# Reading the Interface of a Minibinder, Mutation by Mutation

The target is a pyridoxamine 5'-phosphate oxidase family protein from the Rhizobium/Agrobacterium group: MRFDEEIAEFIAGPVMMVIGTCDGANQPDVGRGVGCRVLLGTEAIEVLISGWQWPDTVANIRETGEAAFTFVRPSDYRSLQLKGAASLREPTADDLALCERYIAGVTTALAEQGVPSSMIDVWLTNRELAIARLDVRAVSIKTPGSSAGSLVGAQA

The starting minibinder has 79 residues: DDDDYLIISMKNSNGEEVTVEIDLTAKNPYDAADDILDKIMEPVPDDFSPKERIKSFLKFLDELIEKLKKKKEEKKKKQ

Modelled complex:
Amino acid sequence: MRFDEEIAEFIAGPVMMVIGTCDGANQPDVGRGVGCRVLLGTEAIEVLISGWQWPDTVANIRETGEAAFTFVRPSDYRSLQLKGAASLREPTADDLALCERYIAGVTTALAEQGVPSSMIDVWLTNRELAIARLDVRAVSIKTPGSSAGSLVGAQA
Amino acid sequence: DDDDYLIISMKNSNGEEVTVEIDLTAKNPYDAADDILDKIMEPVPDDFSPKERIKSFLKFLDELIEKLKKKKEEKKKKQ
């Protein structure tokens, strides 16, 4: 099953990313992402994570192989959550370039909403970048409203 | 038990304090990852504009991250 083009464009754009994981004792943890791409022709994405800033997030993915990612668009707070099996790989030069484009894009998007770079610079780093592949099992609407929590079905 | 919960306060559009309780006793890894992210989305008031929601979200997230770090450190000391 493949992503809707609208969903793919949304998650690959300049949206905020929050990562939910837990350790082997089910202790929850929250981290952030610094880039995303859709793996075309699959139901998978790759999310870029600073292992320097979010070492527990990277360790939890390695230990449990599970993650959830919430994507939030700054302009209207449209939000989606993707959840599934997660695995890690080392970055390439293309991944570093994606991270830099993401940082520039999300900084601009948040500034347009009146959020100064001083509020967000602390989590916009590429240090010790790790690439998390998420094999997506579920997509949920998290935009506040009547549809919140709804599962997104198969492509029509 | 206080070790099983986090309490985080934030303000709604009227300046009123809203408290969010986050349950740390997740029963399996798949739900644990999901549940904490759902709690992040719940405290944003329905009457906030998107700009107000983003700022509230960022402040709540920063506080949540800090409290989770402290809670994890406290658990390591008990072990």

Two binder helices lie across target strands bearing Met16, Val18, Gly20, Val30 and Tyr77, with the charged Arg32, Glu66 and Lys83 nearby. Every structure and effect on binding here is a computed guess, presumably sensible but never measured.

## Ala33Lys and Phe57Met

Binder Ala33, in helix 1, touches target Gly20, Thr21 and Ala67; Phe57, in helix 2, covers target Met16, Val18, Val72 and Tyr77. What do two flexible replacements do?

The pair is predicted to be neutral. Lysine adds target Glu66 and Ala68 while methionine loses Val18, so gain and loss may cancel. The starting design remains the current lead.

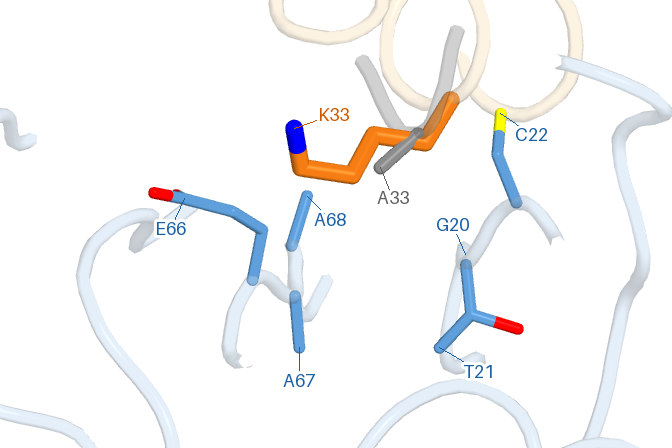
Ala33Lys near target Gly20 and Glu66, with the old side chain gray, the new orange and the target blue. Throughout, dashed lines are the polar contacts of just the one model drawn; some don't hold up in repeat predictions, and the text doesn't count them.

## Leu24Phe and Pro50Ser

The binder's loop residue Leu24 rests on target Pro28, and Pro50, in helix 2, on target Asp76. How do phenylalanine and serine compare?

This variant ranks lower. Phenylalanine still meets Pro28, but serine finds no lasting partner, so proline's contact or rigidity may matter.

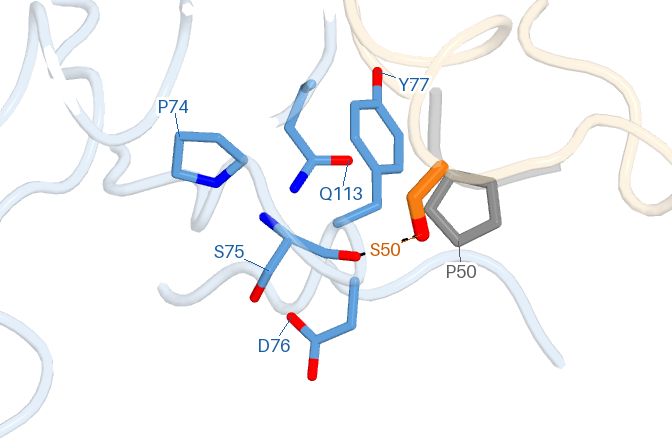
Pro50Ser beside target Asp76 and Tyr77.

## Ile36Asn and Leu37Asn

In helix 1, Ile36 meets target Pro28 and Val30, while Leu37 covers target Val18, Ile19, Gly20, Ala68 and Phe69. What if both become asparagine?

The modelled interaction gets far weaker, and the binder cannot be placed reliably. Burying polar amides against this largely nonpolar surface is probably costly.

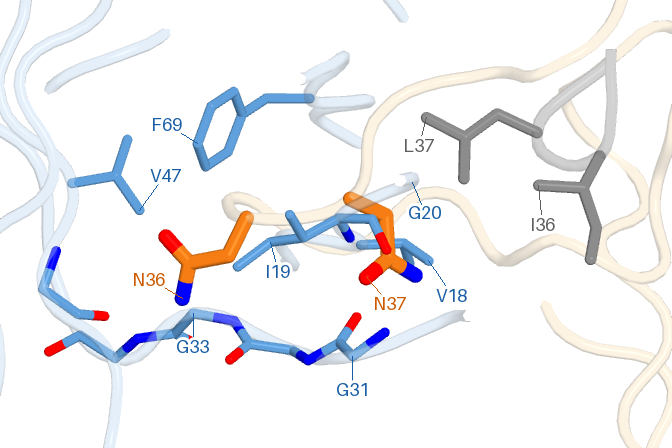
Ile36Asn and Leu37Asn, overlaid on the earlier pose, near target Val18, Gly20 and Phe69.

## Ile36Tyr and Leu61Tyr

Suppose tyrosines replace Ile36, over target Pro28 and Val30, and helix 2's Leu61, against target Val18 and Arg32. Where does that rank?

It ranks far lower, although the tyrosines hydrogen-bond to the target backbone at Asp29 and Gly31, respectively. The added contacts do not explain the drop; the rings may be too bulky.

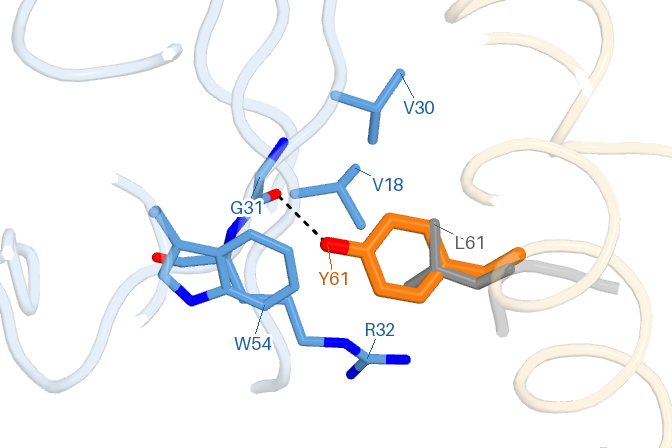
Leu61Tyr among target Val18, Gly31 and Arg32.

## Leu37Trp and Pro50Ser

What happens when tryptophan takes Leu37's place around target Gly20, and serine replaces Pro50 beside target Asp76?

Predicted binding diminishes sharply. Tryptophan leaves Gly20 for target Thr70, Val72, Ser79 and Lys142, suggesting that it cannot fit leucine's niche. Serine again lacks a steady partner and may share the blame.

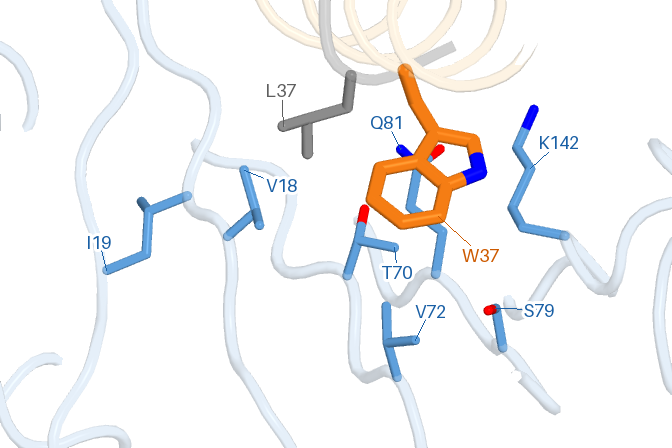
Leu37Trp near target Val18, Thr70 and Val72.

## Pro29Lys and Ala33Ile

Early in helix 1, Pro29 touches target Cys22, and Ala33 lies over target Gly20, Thr21 and Ala67. How do lysine and isoleucine fare?

The modelled interaction gets stronger, and this variant becomes the current lead. Lysine hydrogen-bonds to the backbone of target Thr64, leans on Glu66 and bonds to Asn26 through its own backbone. Isoleucine spans target Gly20, Thr21, Cys22, Glu66 and Ala68, plausibly filling room that alanine leaves empty. Either mutation could be responsible.

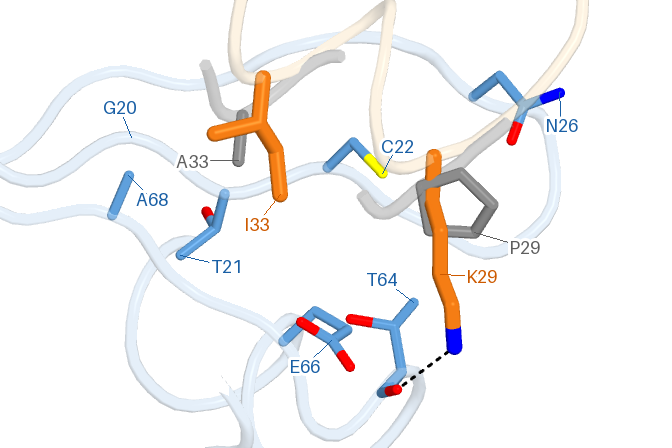
Pro29Lys and Ala33Ile with target Cys22, Asn26, Thr64 and Glu66.

## Lys29Ile and Ile65Val

Binder Lys29 now engages target Asn26, Thr64 and Glu66; Ile65, in helix 2, meets target Val30 and Trp54. What comes of isoleucine and valine here?

The result is far inferior by the score. Valine keeps both partners, but isoleucine moves to target Cys22 and Pro28 and the binder shifts, perhaps for want of the hydrogen bonds at position 29.

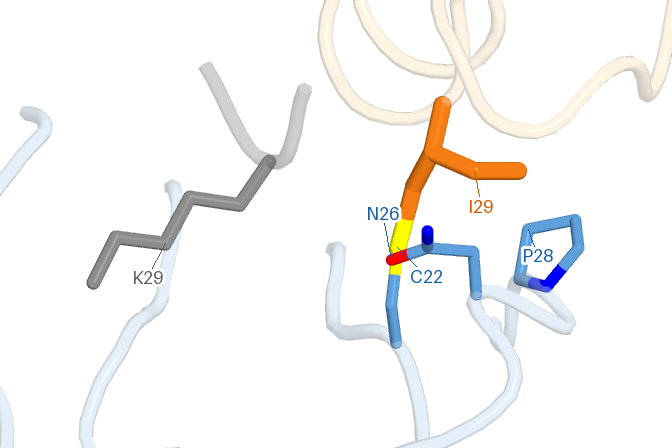
Lys29Ile near target Cys22 and Pro28, with the old binder overlaid on the new pose.

## Tyr30Arg and Arg53Leu

Tyr30, in helix 1, contacts target Glu66, and Arg53, in helix 2, target Tyr77. Does adding one charge and removing another matter?

The ranking hardly moves, and the current lead stays. The new arginine forms a salt bridge with Glu66 but approaches target Arg137, whose repulsion may offset it. Leucine preserves the Tyr77 contact.

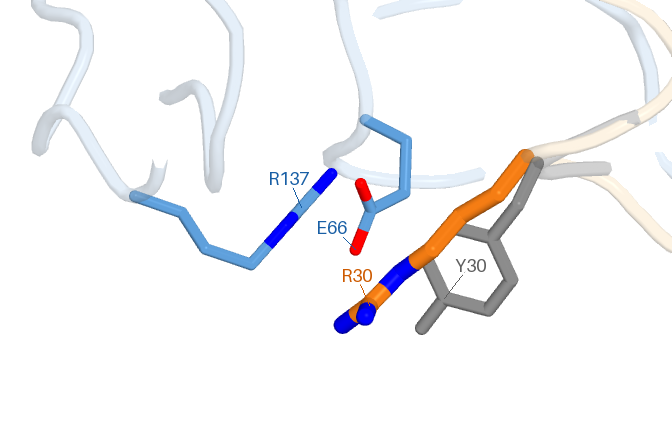
Tyr30Arg with target Glu66 and Arg137.

## Asp34Leu and Met41Leu

Along helix 1, Asp34 pairs with target Lys83, and Met41 lies against target Tyr77 and Lys142. What would two leucines do?

They are predicted to be strongly deleterious. Leu34 touches target Ala68 and Gln81, and Leu41 target Val72 and Tyr77. Losing the salt bridge, along with binder Lys29's hydrogen bonds, probably outweighs this packing.

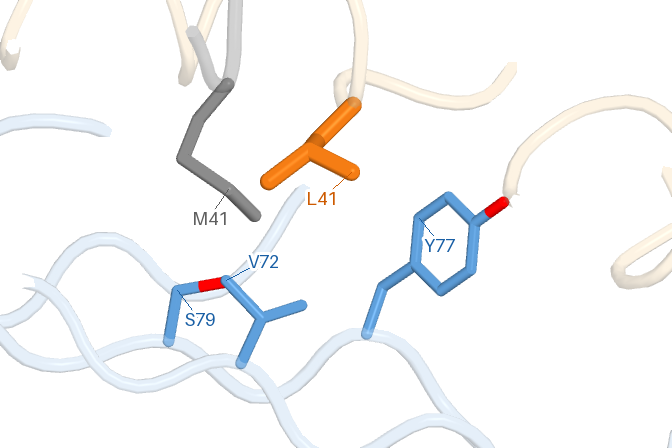
Met41Leu near target Val72 and Tyr77, with the old binder overlaid on the new pose.

## Arg53Gln and Leu58Val

In helix 2, Arg53 leans on target Tyr77, and Leu58 on target Met16, Met119 and Trp123. What follows from shortening both?

The pair is predicted to boost binding and joins the current lead. Glutamine adds a hydrogen bond to Tyr77, valine retains Met16 and Met119, and binder Phe48 also reaches Tyr77. A closer fit around that tyrosine may be the reason, though neither mutation is tested alone.

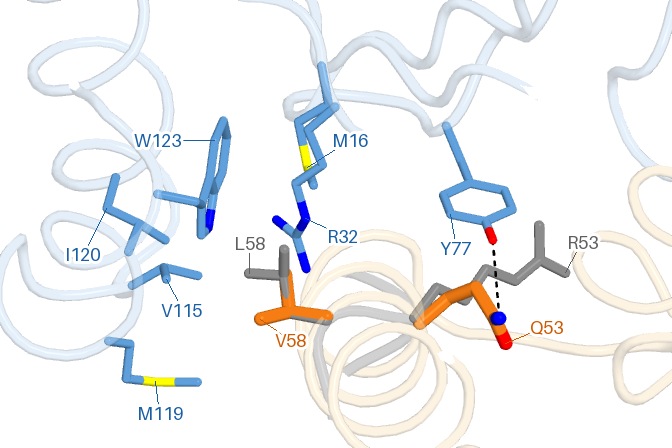
Arg53Gln and Leu58Val with target Met16, Tyr77 and Met119.

## Ala32Ser and Met41Phe

Helix 1's Ala32 sits against target Cys22 and Asn26, and Met41 against target Tyr77 and Lys142. How are a hydroxyl and a ring received?

The variant ranks much lower. Serine bonds to Asn26's backbone and phenylalanine gains neighbours, but binder Ile33 loses target Glu66 and Ala68, suggesting a less well seated helix.

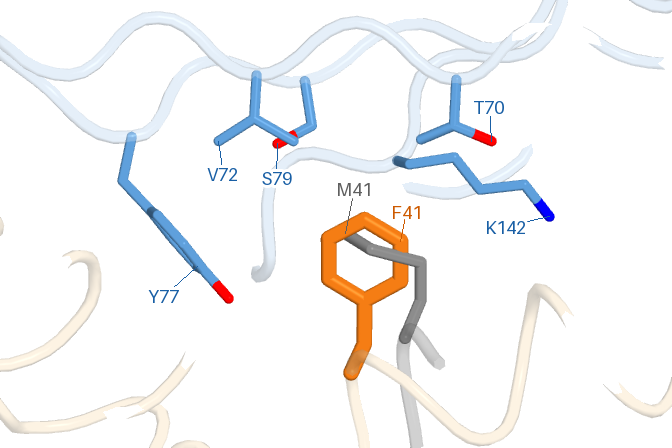
Met41Phe among target Val72, Tyr77 and Lys142.

## Ala32Ser and Leu61Asp

What if that serine, at Ala32's site by target Cys22 and Asn26, comes with aspartate replacing Leu61 against target Val18 and Arg32?

Modelled binding falls steeply, and no trustworthy placement emerges. A charge against nonpolar Val18 is a likely cost, though serine may contribute.

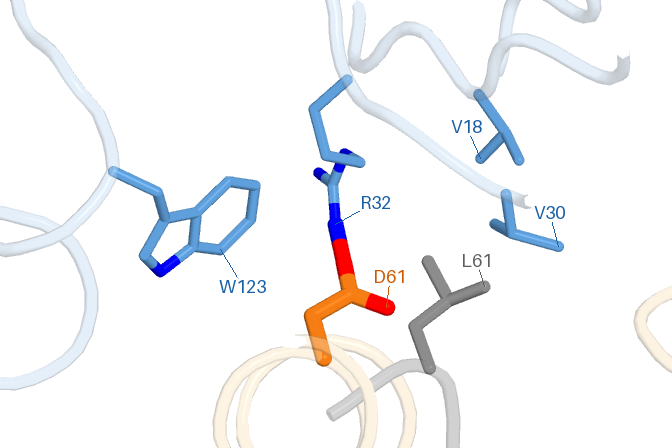
Leu61Asp near target Val18 and Arg32.

## Ala32Ser and Asp34Ser

Binder Ala32 adjoins target Cys22 and Asn26, while Asp34 attracts target Lys83. Can serine stand in for both?

By the score, this variant is greatly inferior. Ser32 only grazes target Pro28, and Ser34 trades the salt bridge for a hydrogen bond to target Lys142. Binder Lys29's hydrogen bonds also vanish, so helix 1 may be loosened.

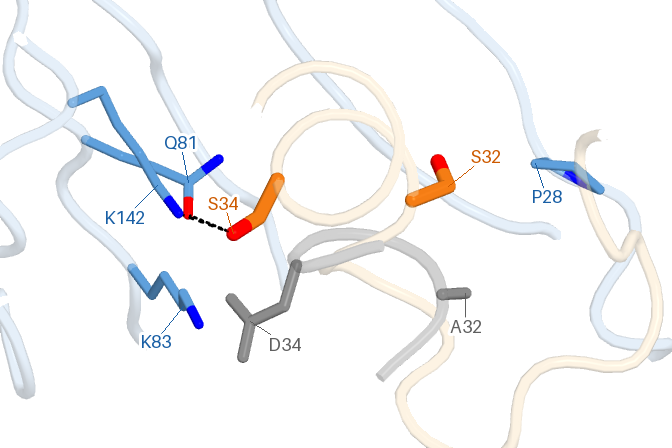
Ala32Ser and Asp34Ser near target Pro28, Lys83 and Lys142, with the old binder overlaid on the new pose.

## Leu37Ile and Lys51Arg

Binder Leu37 now covers target Gly20 and Ala68, and Lys51, in helix 2, touches target Gln113. What do their close chemical relatives do?

The modelled interaction gets much weaker. Arginine keeps Gln113 and bonds to the backbone of target Glu112, whereas isoleucine meets only target Thr70. Branching nearer the backbone may prevent leucine's fit.

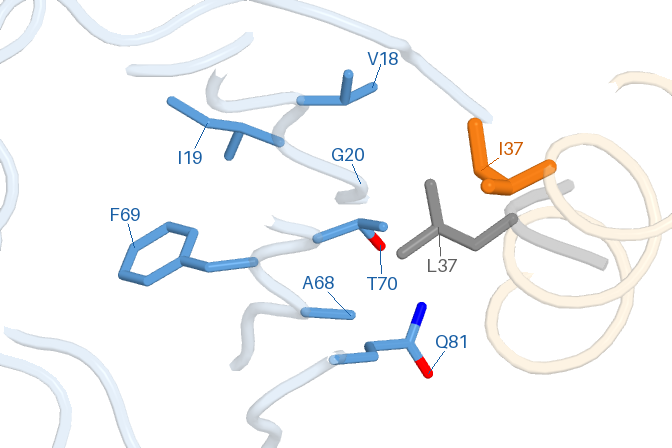
Leu37Ile with target Gly20, Ala68 and Thr70.

## Lys27Leu and Leu61Asp

The binder's loop residue Lys27 bonds through its backbone to target Asn26; Leu61 contacts target Val18 and Arg32. How does this exchange of charged and nonpolar residues rank?

It ranks far below the current lead. Leu27 has no stable contact. Aspartate pairs with Arg32 but leaves Val18, and binder Asp62 loses its own bridge to Arg32, so packing seems to be sacrificed for no extra attraction.

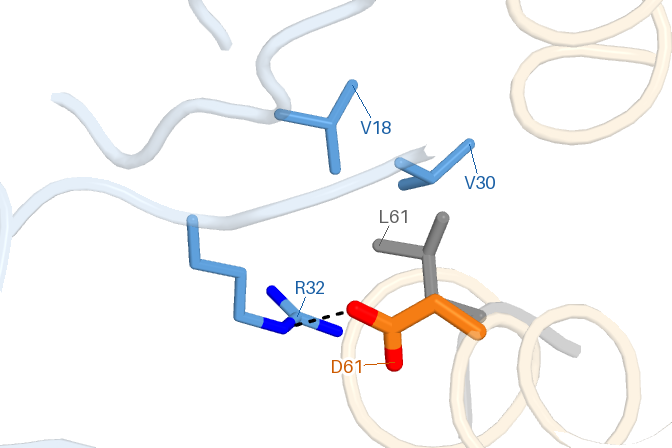
Leu61Asp with target Val18, Val30 and Arg32.

## Pro50Leu and Leu64Phe

In helix 2, Pro50 meets target Asp76, while Leu64 just brushes target Val30. What do larger nonpolar residues bring?

They are predicted to diminish binding greatly. Leucine adds target Ser75, Tyr77 and Gln113, and phenylalanine remains marginal. Binder Phe48 loses Tyr77 and binder Val44 loses target Pro144, hinting at a disturbed loop between the helices.

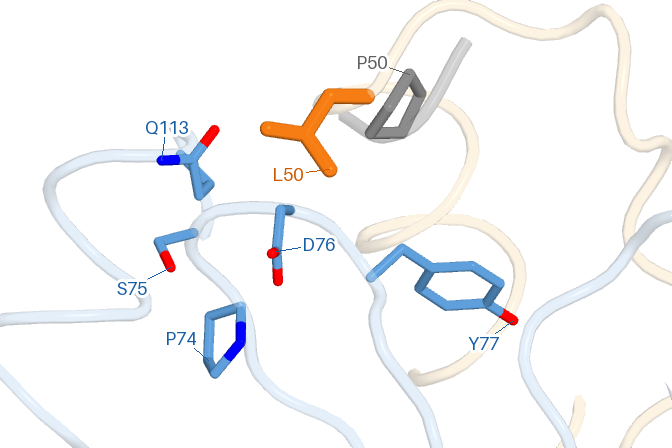
Pro50Leu beside target Asp76, Tyr77 and Gln113.

## Asp34Glu and Lys55Asn

Binder Asp34 bridges to target Lys83, and helix 2's Lys55 rests on target Gly114. What changes with glutamate and asparagine?

The predicted effect is neutral, so neither is kept. Asparagine bonds to the backbone of target Gln113, and glutamate preserves the bridge, suggesting that charge matters more than length there.

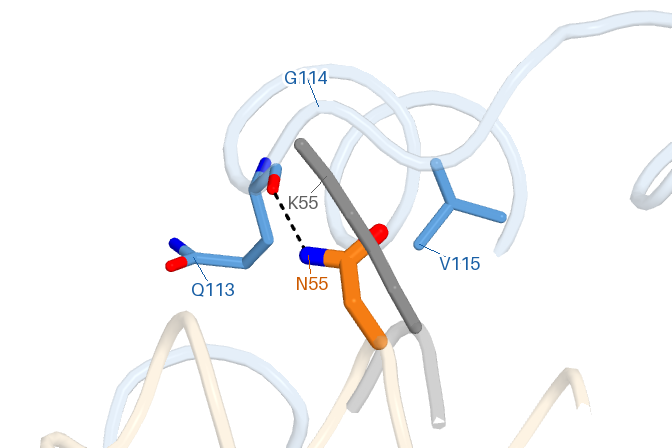
Lys55Asn near target Gln113 and Gly114.

## Asn28His and Leu64Asp

The binder's loop residue Asn28 scarcely reaches target Asn26, and Leu64 only skims target Val30. How much do such positions count?

The variant ranks far lower. Neither new residue holds a target contact, and the loop around binder Leu24 rearranges its hydrogen bonds. Aspartate might unsettle the binder's own fold, but the contacts leave the cause uncertain.

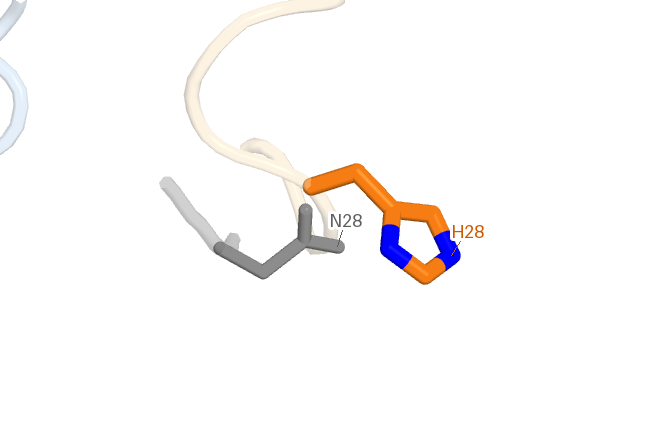
Asn28His, with the old binder overlaid on the new pose.

## The resulting design

The best design carries Pro29Lys, Ala33Ile, Arg53Gln and Leu58Val, and ranks far above the start with a confidently predicted interface: DDDDYLIISMKNSNGEEVTVEIDLTAKNKYDAIDDILDKIMEPVPDDFSPKEQIKSFVKFLDELIEKLKKKKEEKKKKQ

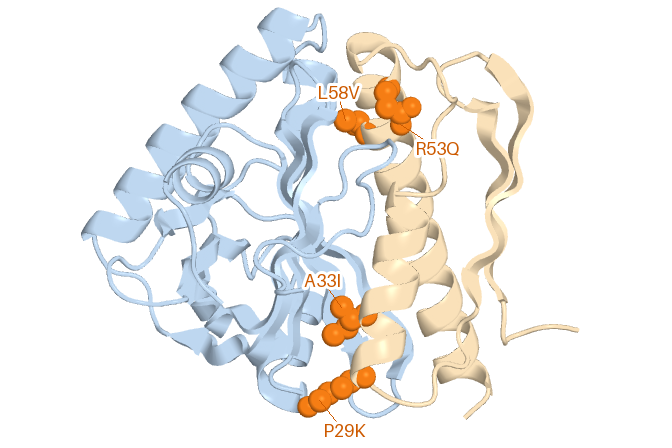
The final complex, with the target pale blue, the binder pale orange and the mutated side chains as orange spheres.

What, then, does this target want? In binder helix 1, the predictions favor Lys29 with Ile33 near target Glu66, a small alanine at 32, and an acid at 34 facing target Lys83. In helix 2, they favor Gln53 against target Tyr77 together with Val58 against target Met16 and Met119, while retaining Pro50.

Over the target's nonpolar strands, they favor aliphatic side chains of the existing shapes: binder Ile36, Leu37 and Leu61. Variants with polar or bulky aromatic residues there rank far lower, as do those with serine at 32 or a replacement for Leu64. Since mutations come in pairs, these preferences are inferences, but they argue against giving up a close nonpolar fit for an extra hydrogen bond or salt bridge.